The target is the sulfur carrier protein ThiS from a Gemmatimonadota bacterium, and the binder is an antibody Fv with a heavy and a light chain, each numbered sequentially from its first residue.

Target sequence: MGECIVNGKARPLGSPVALLSLLSDLGLESRWALIELNGEPVDRASYDSTMIQDGDRLEIATPMAGG

Starting antibody: VH: QVQLVQSGAEVKKPGSSVKVSCKASGGTFRKVPTGWVRQAPGQGLEWVGSVISGYGEVNYARKFQGRVTITADKSSNIAYMELTSLRFEDTAVYYCARRLAGVDYGEVLRIGNGYDVWGQGTTVTVSS VL: QSALTQPPSASGSPGQSVTISCTGTYNDVGREGYFSWYQQHAGKVPKLMIFEDSKRPSGVPDRFSGSKSGNTASLTVSGLQAEDEADYYCSSIIEGSYNTVFGGGTKLTVL

The two are predicted to dock like this:
Amino acid sequence: MGECIVNGKARPLGSPVALLSLLSDLGLESRWALIELNGEPVDRASYDSTMIQDGDRLEIATPMAGG
Amino acid sequence: QVQLVQSGAEVKKPGSSVKVSCKASGGTFRKVPTGWVRQAPGQGLEWVGSVISGYGEVNYARKFQGRVTITADKSSNIAYMELTSLRFEDTAVYYCARRLAGVDYGEVLRIGNGYDVWGQGTTVTVSS
Amino acid sequence: QSALTQPPSASGSPGQSVTISCTGTYNDVGREGYFSWYQQHAGKVPKLMIFEDSKRPSGVPDRFSGSKSGNTASLTVSGLQAEDEADYYCSSIIEGSYNTVFGGGTKLTVL
Repeated sequence: MGECIVNGKARPLGSPVALLSLLSDLGLESRWALIELNGEPVDRASYDSTMIQDGDRLEIATPMAGG
Repeated sequence: QVQLVQSGAEVKKPGSSVKVSCKASGGTFRKVPTGWVRQAPGQGLEWVGSVISGYGEVNYARKFQGRVTITADKSSNIAYMELTSLRFEDTAVYYCARRLAGVDYGEVLRIGNGYDVWGQGTTVTVSS
Repeated sequence: QSALTQPPSASGSPGQSVTISCTGTYNDVGREGYFSWYQQHAGKVPKLMIFEDSKRPSGVPDRFSGSKSGNTASLTVSGLQAEDEADYYCSSIIEGSYNTVFGGGTKLTVL
């Protein structure tokens, strides 16, 4: 139905999702994940109040670590 | 091919500040760390900090917190390291270096370790 | 005192193999993080030799190999040559972070 773009790849959205839920689905720890939403860095203090909606563009990074 | 070119040597007095620049050519540095590493005469490599300008992420080694500021100018591909309250023991060669690009695992860029491109170094001498 | 401990020196004769160890201190260094290794000749910038514990960048000879067991990384230089005489630094990240640490360095002498 709707979708967002994550690192250039479309991701289906049935409804708006919490950023923290999206990070959990990707297996990422919010304390280390880096987020750019629609061209702007997201402050980590704002992660728990950020919603991802249809048409949003995300660039997500995390450290490469074993385990 | 990517190159990192640093500003020239500096001679500074104790208590002053120094700002070293690092210009990247041959690609963007927005999404990968640019790190700062120093080496005092006859000593080993010491990490000072890094910046990933596209995410506003700046990290400092604990030893330097409060005295170092690392910034980047995305439009010119230049990173900066400023060290304040200089002491004689801050005499060192200061390198900038770029970390290897991450491996994209679908929807996530994983930022790798290892600095594969190094600047030529900037000698900072703190002398009275 | 570095969070990564290396022997200060190592030596070998041409054609031999030498292994340099690098051990992380407790908890957040070296245990689950990747190691990298750098070679530095006198007066030169460091060169990346090994990343992600055991991978070689393009142009690094396969006689340089890396491995990891627990929180200890090893760099092995086989078929030792005179040009391998240099300082060698291990490096790792604090687990789950962007912070880097370097070992104190090992001076490799070729006899």

Every structure and every binding effect below is computed from models, not measured, and should be read as a prediction.

### Trial 1: heavy V108A and heavy L109M

This mutant carries two neighbouring swaps in CDR-H3, V108A and L109M, and its predicted affinity is level with the running best, which is kept. In the running best, heavy V108 lies against target L26, L28 and T62, while heavy L109 pairs backbone to backbone with I60 and T62 and rests its side chain on A61. A108 keeps L28 and picks up I60 but loses L26 and T62; M109 keeps every contact of the leucine. Methionine is also long and hydrophobic, which probably explains why it fits.

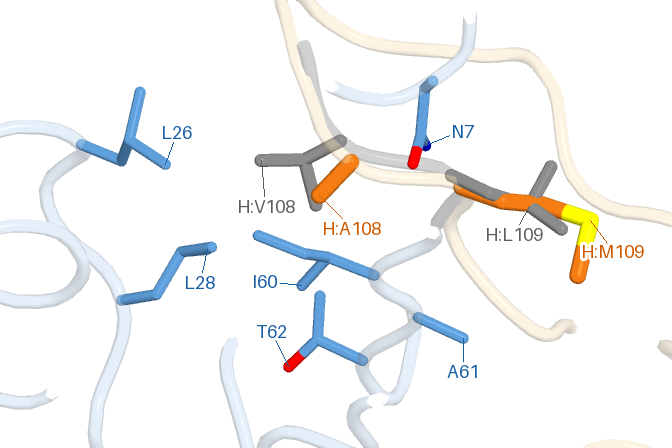
Heavy V108A and L109M near target L26, L28, I60, A61 and T62, with the old side chains in gray, the new ones in orange and the target's residues in blue. Here and below, any dashes link polar atoms that lie close in one sampled model; only those that persist from model to model count as bonds in the text.

### Trial 2: light Y34K and light G96H

The swaps are Y34K in CDR-L1 and G96H in CDR-L3, both on the light chain, and computed binding is essentially unchanged, so the running best stands. Light Y34 covers target M64, A65 and G66; K34 still reaches M64 and G66 but drops A65. Light G96 has only marginal contact with W32 and P63, whereas H96 lies against W32. Away from the swaps, heavy E107 loses its contact with V6. The new aromatic contact may offset what is lost at position 34, though the pair cannot be separated.

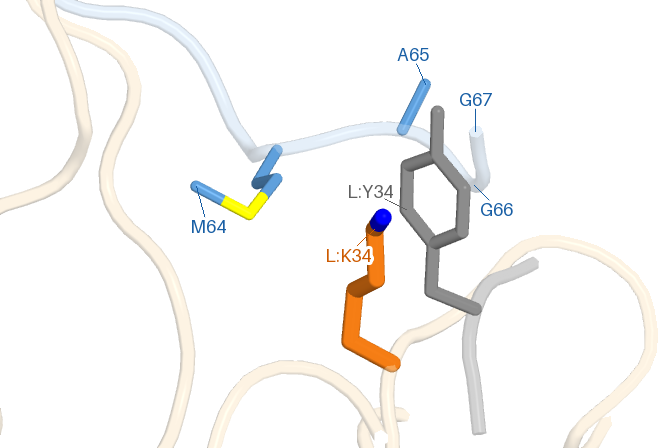
Light Y34K beside target M64, A65, G66 and G67.

### Trial 3: heavy G54N and heavy Y55I

Two adjacent CDR-H2 residues change, G54N and Y55I, and the mutant is predicted to diminish binding by a large margin; it is set aside. In the running best, heavy Y55 spreads across target L34, I35, E36, E59 and A61, while G54 just grazes E36 and P41. The mutant's modelled placement is too uncertain for its new contacts to be read. Isoleucine lacks the flat ring that spans those five residues, a likely reason for the loss, although G54N may contribute.

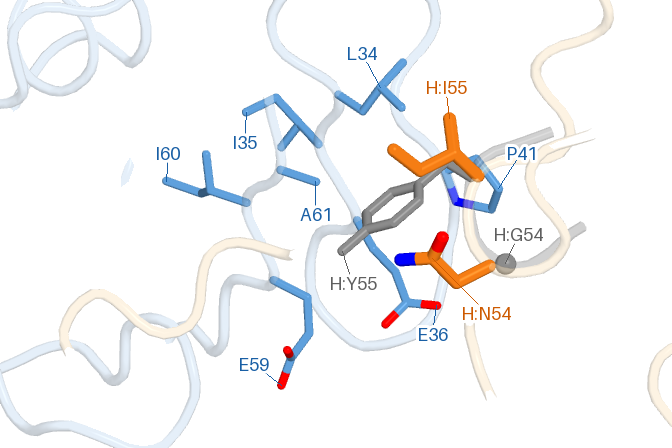
Heavy G54N and Y55I laid onto the earlier design's pose, near target L34, I35, E36, P41, E59, I60 and A61.

### Trial 4: heavy I52L and light E95K

With I52L in heavy CDR-H2 and E95K in light CDR-L3, predicted affinity is lower, and the running best is kept. Neither site does much at the interface: residue 52 makes only slight contact with target L34 before and after, and residue 95 has no lasting target contact in either form. The one recorded loss is elsewhere, where heavy K31 gives up its salt bridge with E59. That may account for part of the drop, but the contacts do not show why these swaps would cause it.

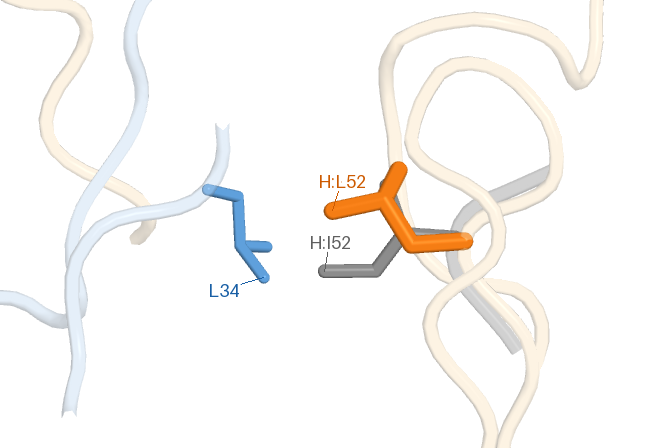
Heavy I52L beside target L34.

### Trial 5: heavy K31G and heavy L109H

This mutant combines K31G in CDR-H1 with L109H in CDR-H3, both heavy, and computed binding goes down sharply. The running best remains. Heavy K31 lies along target E59 and forms a salt bridge with it; glycine has no side chain to do either. Heavy L109 sits on A61, where histidine would put a more polar ring. Both changes plausibly hurt, but the model gives no dependable pose for the mutant, and the trial cannot divide the blame.

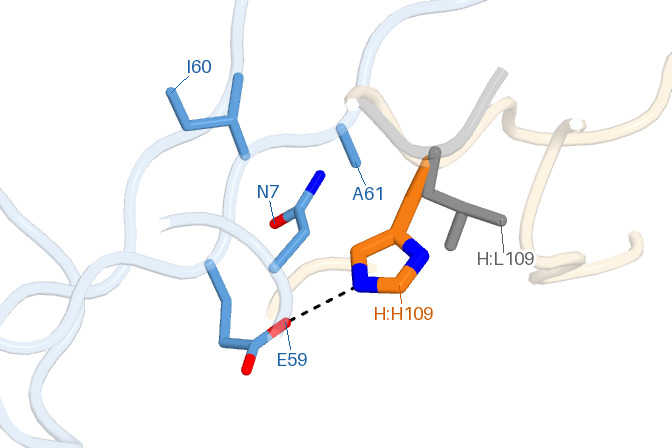
Heavy L109H near target N7, E59, I60 and A61.

### Trial 6: heavy I52D and heavy L109I

Here the heavy swaps are I52D in CDR-H2 and L109I in CDR-H3, and the mutant is predicted to diminish binding severely, so it is not carried forward. Heavy I52 brushes target L34, a greasy neighbour that gives aspartate's charge little to pair with. L109I keeps the hydrophobic character but changes the shape, adding a branch close to the backbone. Either could disturb the fit; with no reliable pose for the mutant, the cause stays open.

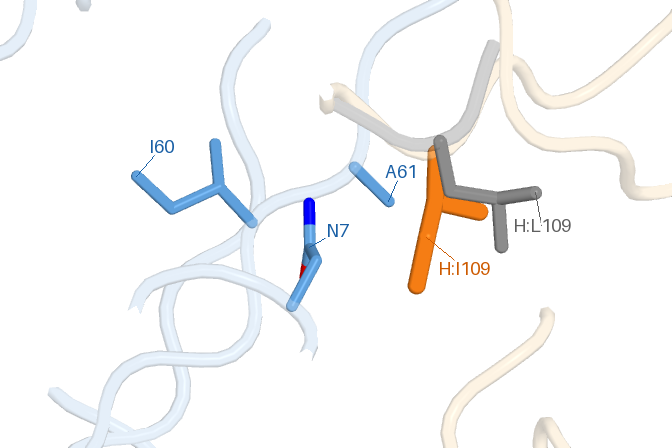
Heavy L109I near target N7, I60 and A61.

### Trial 7: heavy R30E and light Y98R

R30E in heavy CDR-H1 and Y98R in light CDR-L3 together give lower predicted affinity, and the running best holds its place. Heavy R30 forms a salt bridge with target E36; E30 has no steady contact, as expected when an acid replaces a base opposite another acid. Light Y98 bonds through its side chain to the backbone of W32 and rests on L34, T62 and P63. R98 keeps the bond but shifts onto W32 and sits near R44, a like charge. Light E32 gains a salt bridge with R31, while heavy K31 loses its own with E59, and heavy V103 and E107 lose contacts with M64 and V6.

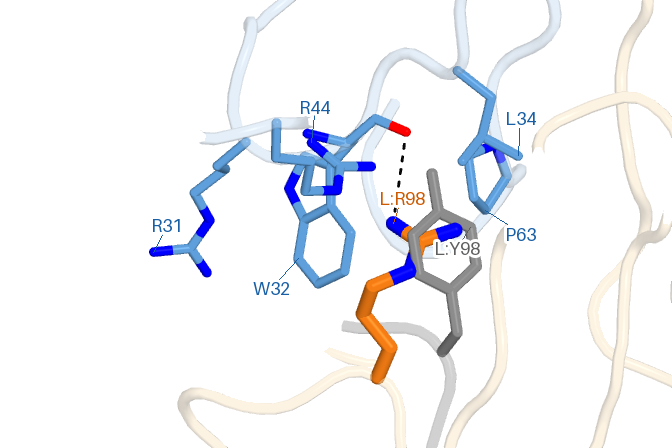
Light Y98R near target R31, W32, L34, R44 and P63, with the old binder laid onto the new pose.

### Trial 8: heavy G54H and light S97I

The swaps are G54H in heavy CDR-H2 and S97I in light CDR-L3, and computed binding shows no meaningful change; the running best stays. Both new side chains gain something: H54 forms a hydrogen bond to target E36, and I97 settles against W32 and P63, which serine only skims. Yet heavy R30 loses its salt bridge with E36, and heavy Y55 loses contact with I35 and E36. The result looks like a trade, with one E36 partner replacing another.

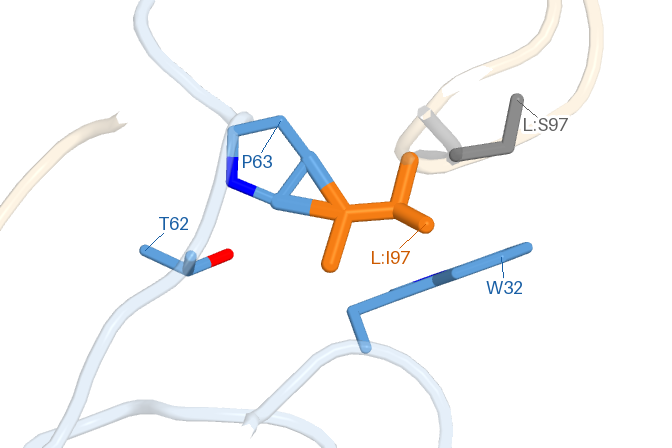
Light S97I beside target W32, T62 and P63.

### Trial 9: light Y34W and light G96R

Y34W in CDR-L1 and G96R in CDR-L3, both light, leave predicted affinity about where it was, and the running best is retained. W34 still covers target M64 but gives up A65 and G66, so the larger ring brings no wider contact. R96 gains a salt bridge with E29 and lies on W32, though it also sits near R31, which carries the same charge. Light E52 loses M64. Gains and losses seem to cancel.

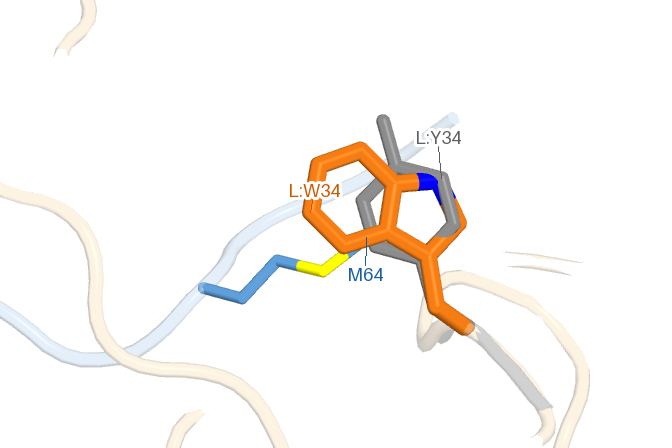
Light Y34W beside target M64, with the old binder laid onto the new pose.

### Trial 10: heavy R110A and light S97H

With R110A in heavy CDR-H3 and S97H in light CDR-L3, the mutant is predicted to diminish binding, and it is dropped. Heavy R110 stretches over target T62 and M64, and alanine is too short to cover the same surface, which probably matters. Light S97 only skims W32 and P63, so less is lost there. The mutant's pose is not modelled with confidence, so what H97 does is unknown.

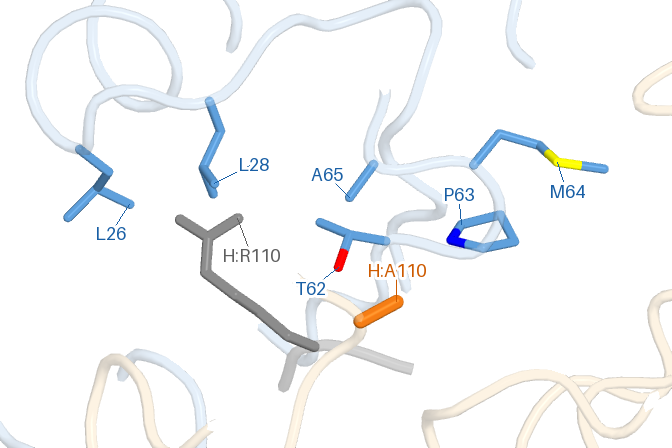
Heavy R110A near target L26, L28, T62, P63, M64 and A65.

### Trial 11: heavy Y55F and heavy E107D

This mutant swaps Y55F in CDR-H2 and E107D in CDR-H3, both heavy, and is predicted to boost binding; it becomes the running best. F55 keeps all five of tyrosine's target contacts: L34, I35, E36, E59 and A61. The hydroxyl it sheds had no recorded hydrogen bond, so losing a polar group from a largely greasy contact may help. D107, by contrast, gives up E107's contacts with V6 and L26 and its salt bridge with R11, leaving light touches on V6 and N7. Heavy V103 also loses M64, so the contact list alone does not explain the gain.

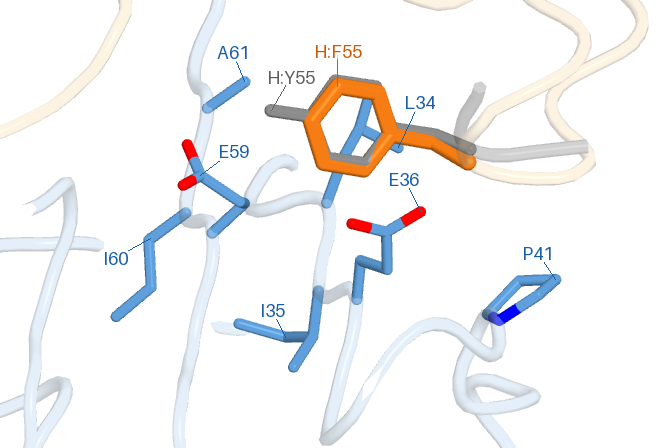
Heavy Y55F near target L34, I35, E36, P41, E59, I60 and A61.

### Trial 12: heavy G54A and light E32G

G54A in heavy CDR-H2 and E32G in light CDR-L1 raise predicted affinity again, and both are carried forward. A54 makes the same faint contact with target E36 and P41 as glycine did. Light E32 only grazes A65, G66 and G67 in the running best, whereas G32 pairs backbone to backbone with G66. Removing the side chain may let the two backbones meet more closely, but the trial does not isolate either swap.

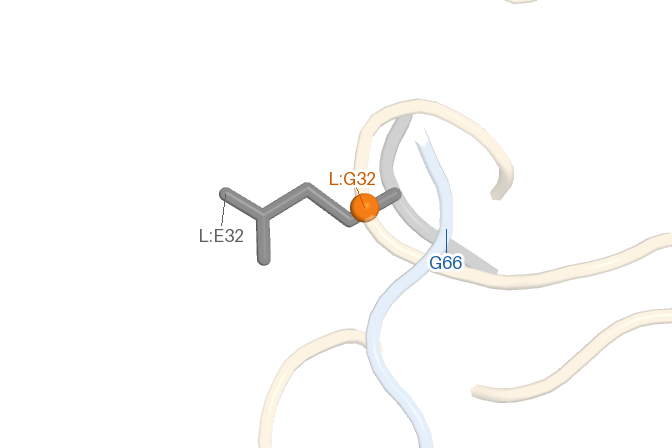
Light E32G beside target G66.

### Trial 13: heavy D104I and heavy Y105I

Two neighbours in heavy CDR-H3 change, D104I and Y105I, and computed binding goes up; this mutant is the new running best. Neither original residue holds a steady target contact. I104 now rests on target N7, while I105 still has no lasting contact. Nearby, heavy D107 exchanges its salt bridge with R11 for one with K9. The added contact at N7 may help, though the share of each isoleucine is unknown.

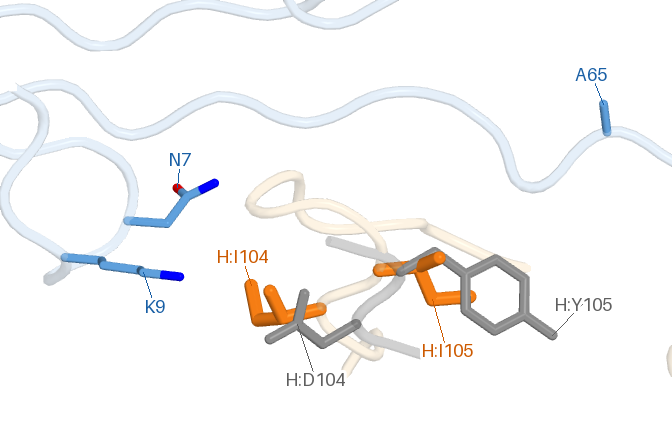
Heavy D104I and Y105I near target N7, K9 and A65.

### Trial 14: heavy A54G and heavy G56N

Both swaps are in heavy CDR-H2: A54G restores the earlier glycine, and G56N adds a side chain. Predicted affinity is lower, and the running best stays. G54 touches target E36 and P41 as faintly as alanine did, while N56 now lies on P41. Heavy K31 moves its salt bridge from E59 to E36, light G96 gains a backbone hydrogen bond to W32, and light S97 also reaches W32. More contacts, then, accompany weaker predicted binding, and the list does not say why.

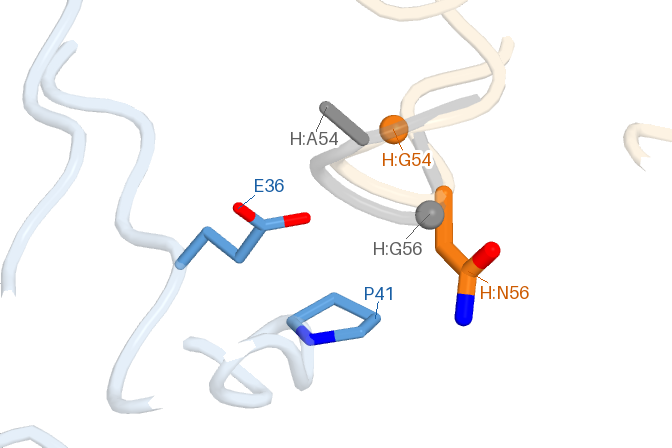
Heavy A54G and G56N beside target E36 and P41.

### Trial 15: heavy F55A and heavy G56R

F55A and G56R, side by side in heavy CDR-H2, cause a steep fall in computed binding, and the running best is unchanged. Heavy F55 covers target L34, I35, E36, E59 and A61; alanine has no ring to do so, the likeliest reason for the loss. G56 only grazes P41, and the effect of arginine there cannot be judged, because the mutant has no trustworthy pose.

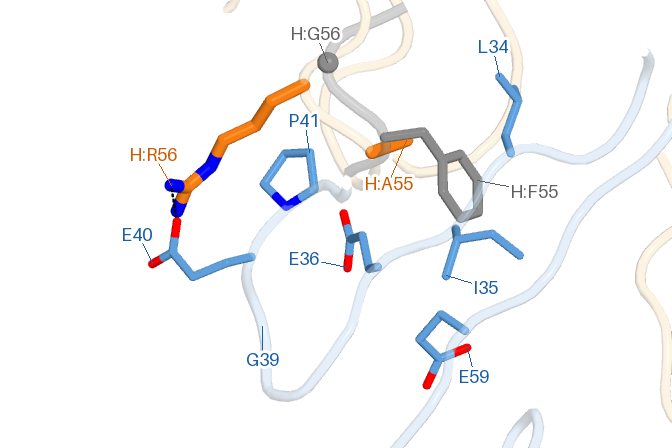
Heavy F55A and G56R near target L34, I35, E36, G39, E40, P41 and E59.

### Final design

The overall best is the mutant from trial 13, with heavy G54A, Y55F, D104I, Y105I and E107D and light E32G. Its predicted affinity is far higher than the starting antibody's, and its modelled interface is moderately confident.

Final antibody: VH: QVQLVQSGAEVKKPGSSVKVSCKASGGTFRKVPTGWVRQAPGQGLEWVGSVISAFGEVNYARKFQGRVTITADKSSNIAYMELTSLRFEDTAVYYCARRLAGVIIGDVLRIGNGYDVWGQGTTVTVSS VL: QSALTQPPSASGSPGQSVTISCTGTYNDVGRGGYFSWYQQHAGKVPKLMIFEDSKRPSGVPDRFSGSKSGNTASLTVSGLQAEDEADYYCSSIIEGSYNTVFGGGTKLTVL

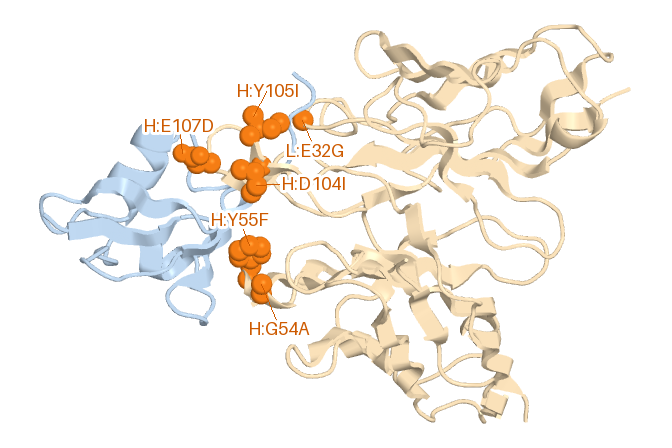
The whole final complex, with the target in pale blue, the binder in pale orange and the side chains that differ from the start as orange spheres.

### What this target wants from a binder

The predictions favor an aromatic side chain at heavy 55, over the patch formed by target L34, I35, E36, E59 and A61. Phenylalanine is in the best design, and both mutants with a non-aromatic residue there fall far behind, each alongside a second swap.

Around that patch, basic residues suit the target's acids: heavy R30 faces E36 and heavy K31 faces E59. Mutants that remove either do worse, though never as single swaps. Heavy E57 offers the opposite charge to R44.

In CDR-H3, heavy L109 and I111 pair with the target's I60 to M64 strand through their backbones. Position 109 favors a long, unbranched hydrophobic side chain: methionine is tolerated, while histidine and isoleucine appear in much weaker mutants. Heavy R110 is best left long enough to cover T62 and M64. Heavy I104 and D107 suit the edge near N7 and K9.

The light chain looks more forgiving. Position 34 accepts tyrosine, lysine or tryptophan in the pairs tried, and glycine at 32 is compatible with close backbone pairing at G66. Tyrosine at 98 is the safer choice, since arginine there sits near R44.

The predictions advise against acids facing E36, small residues at heavy 55, and counting contacts as proof of gain, since added contacts sometimes come with no improvement or a loss.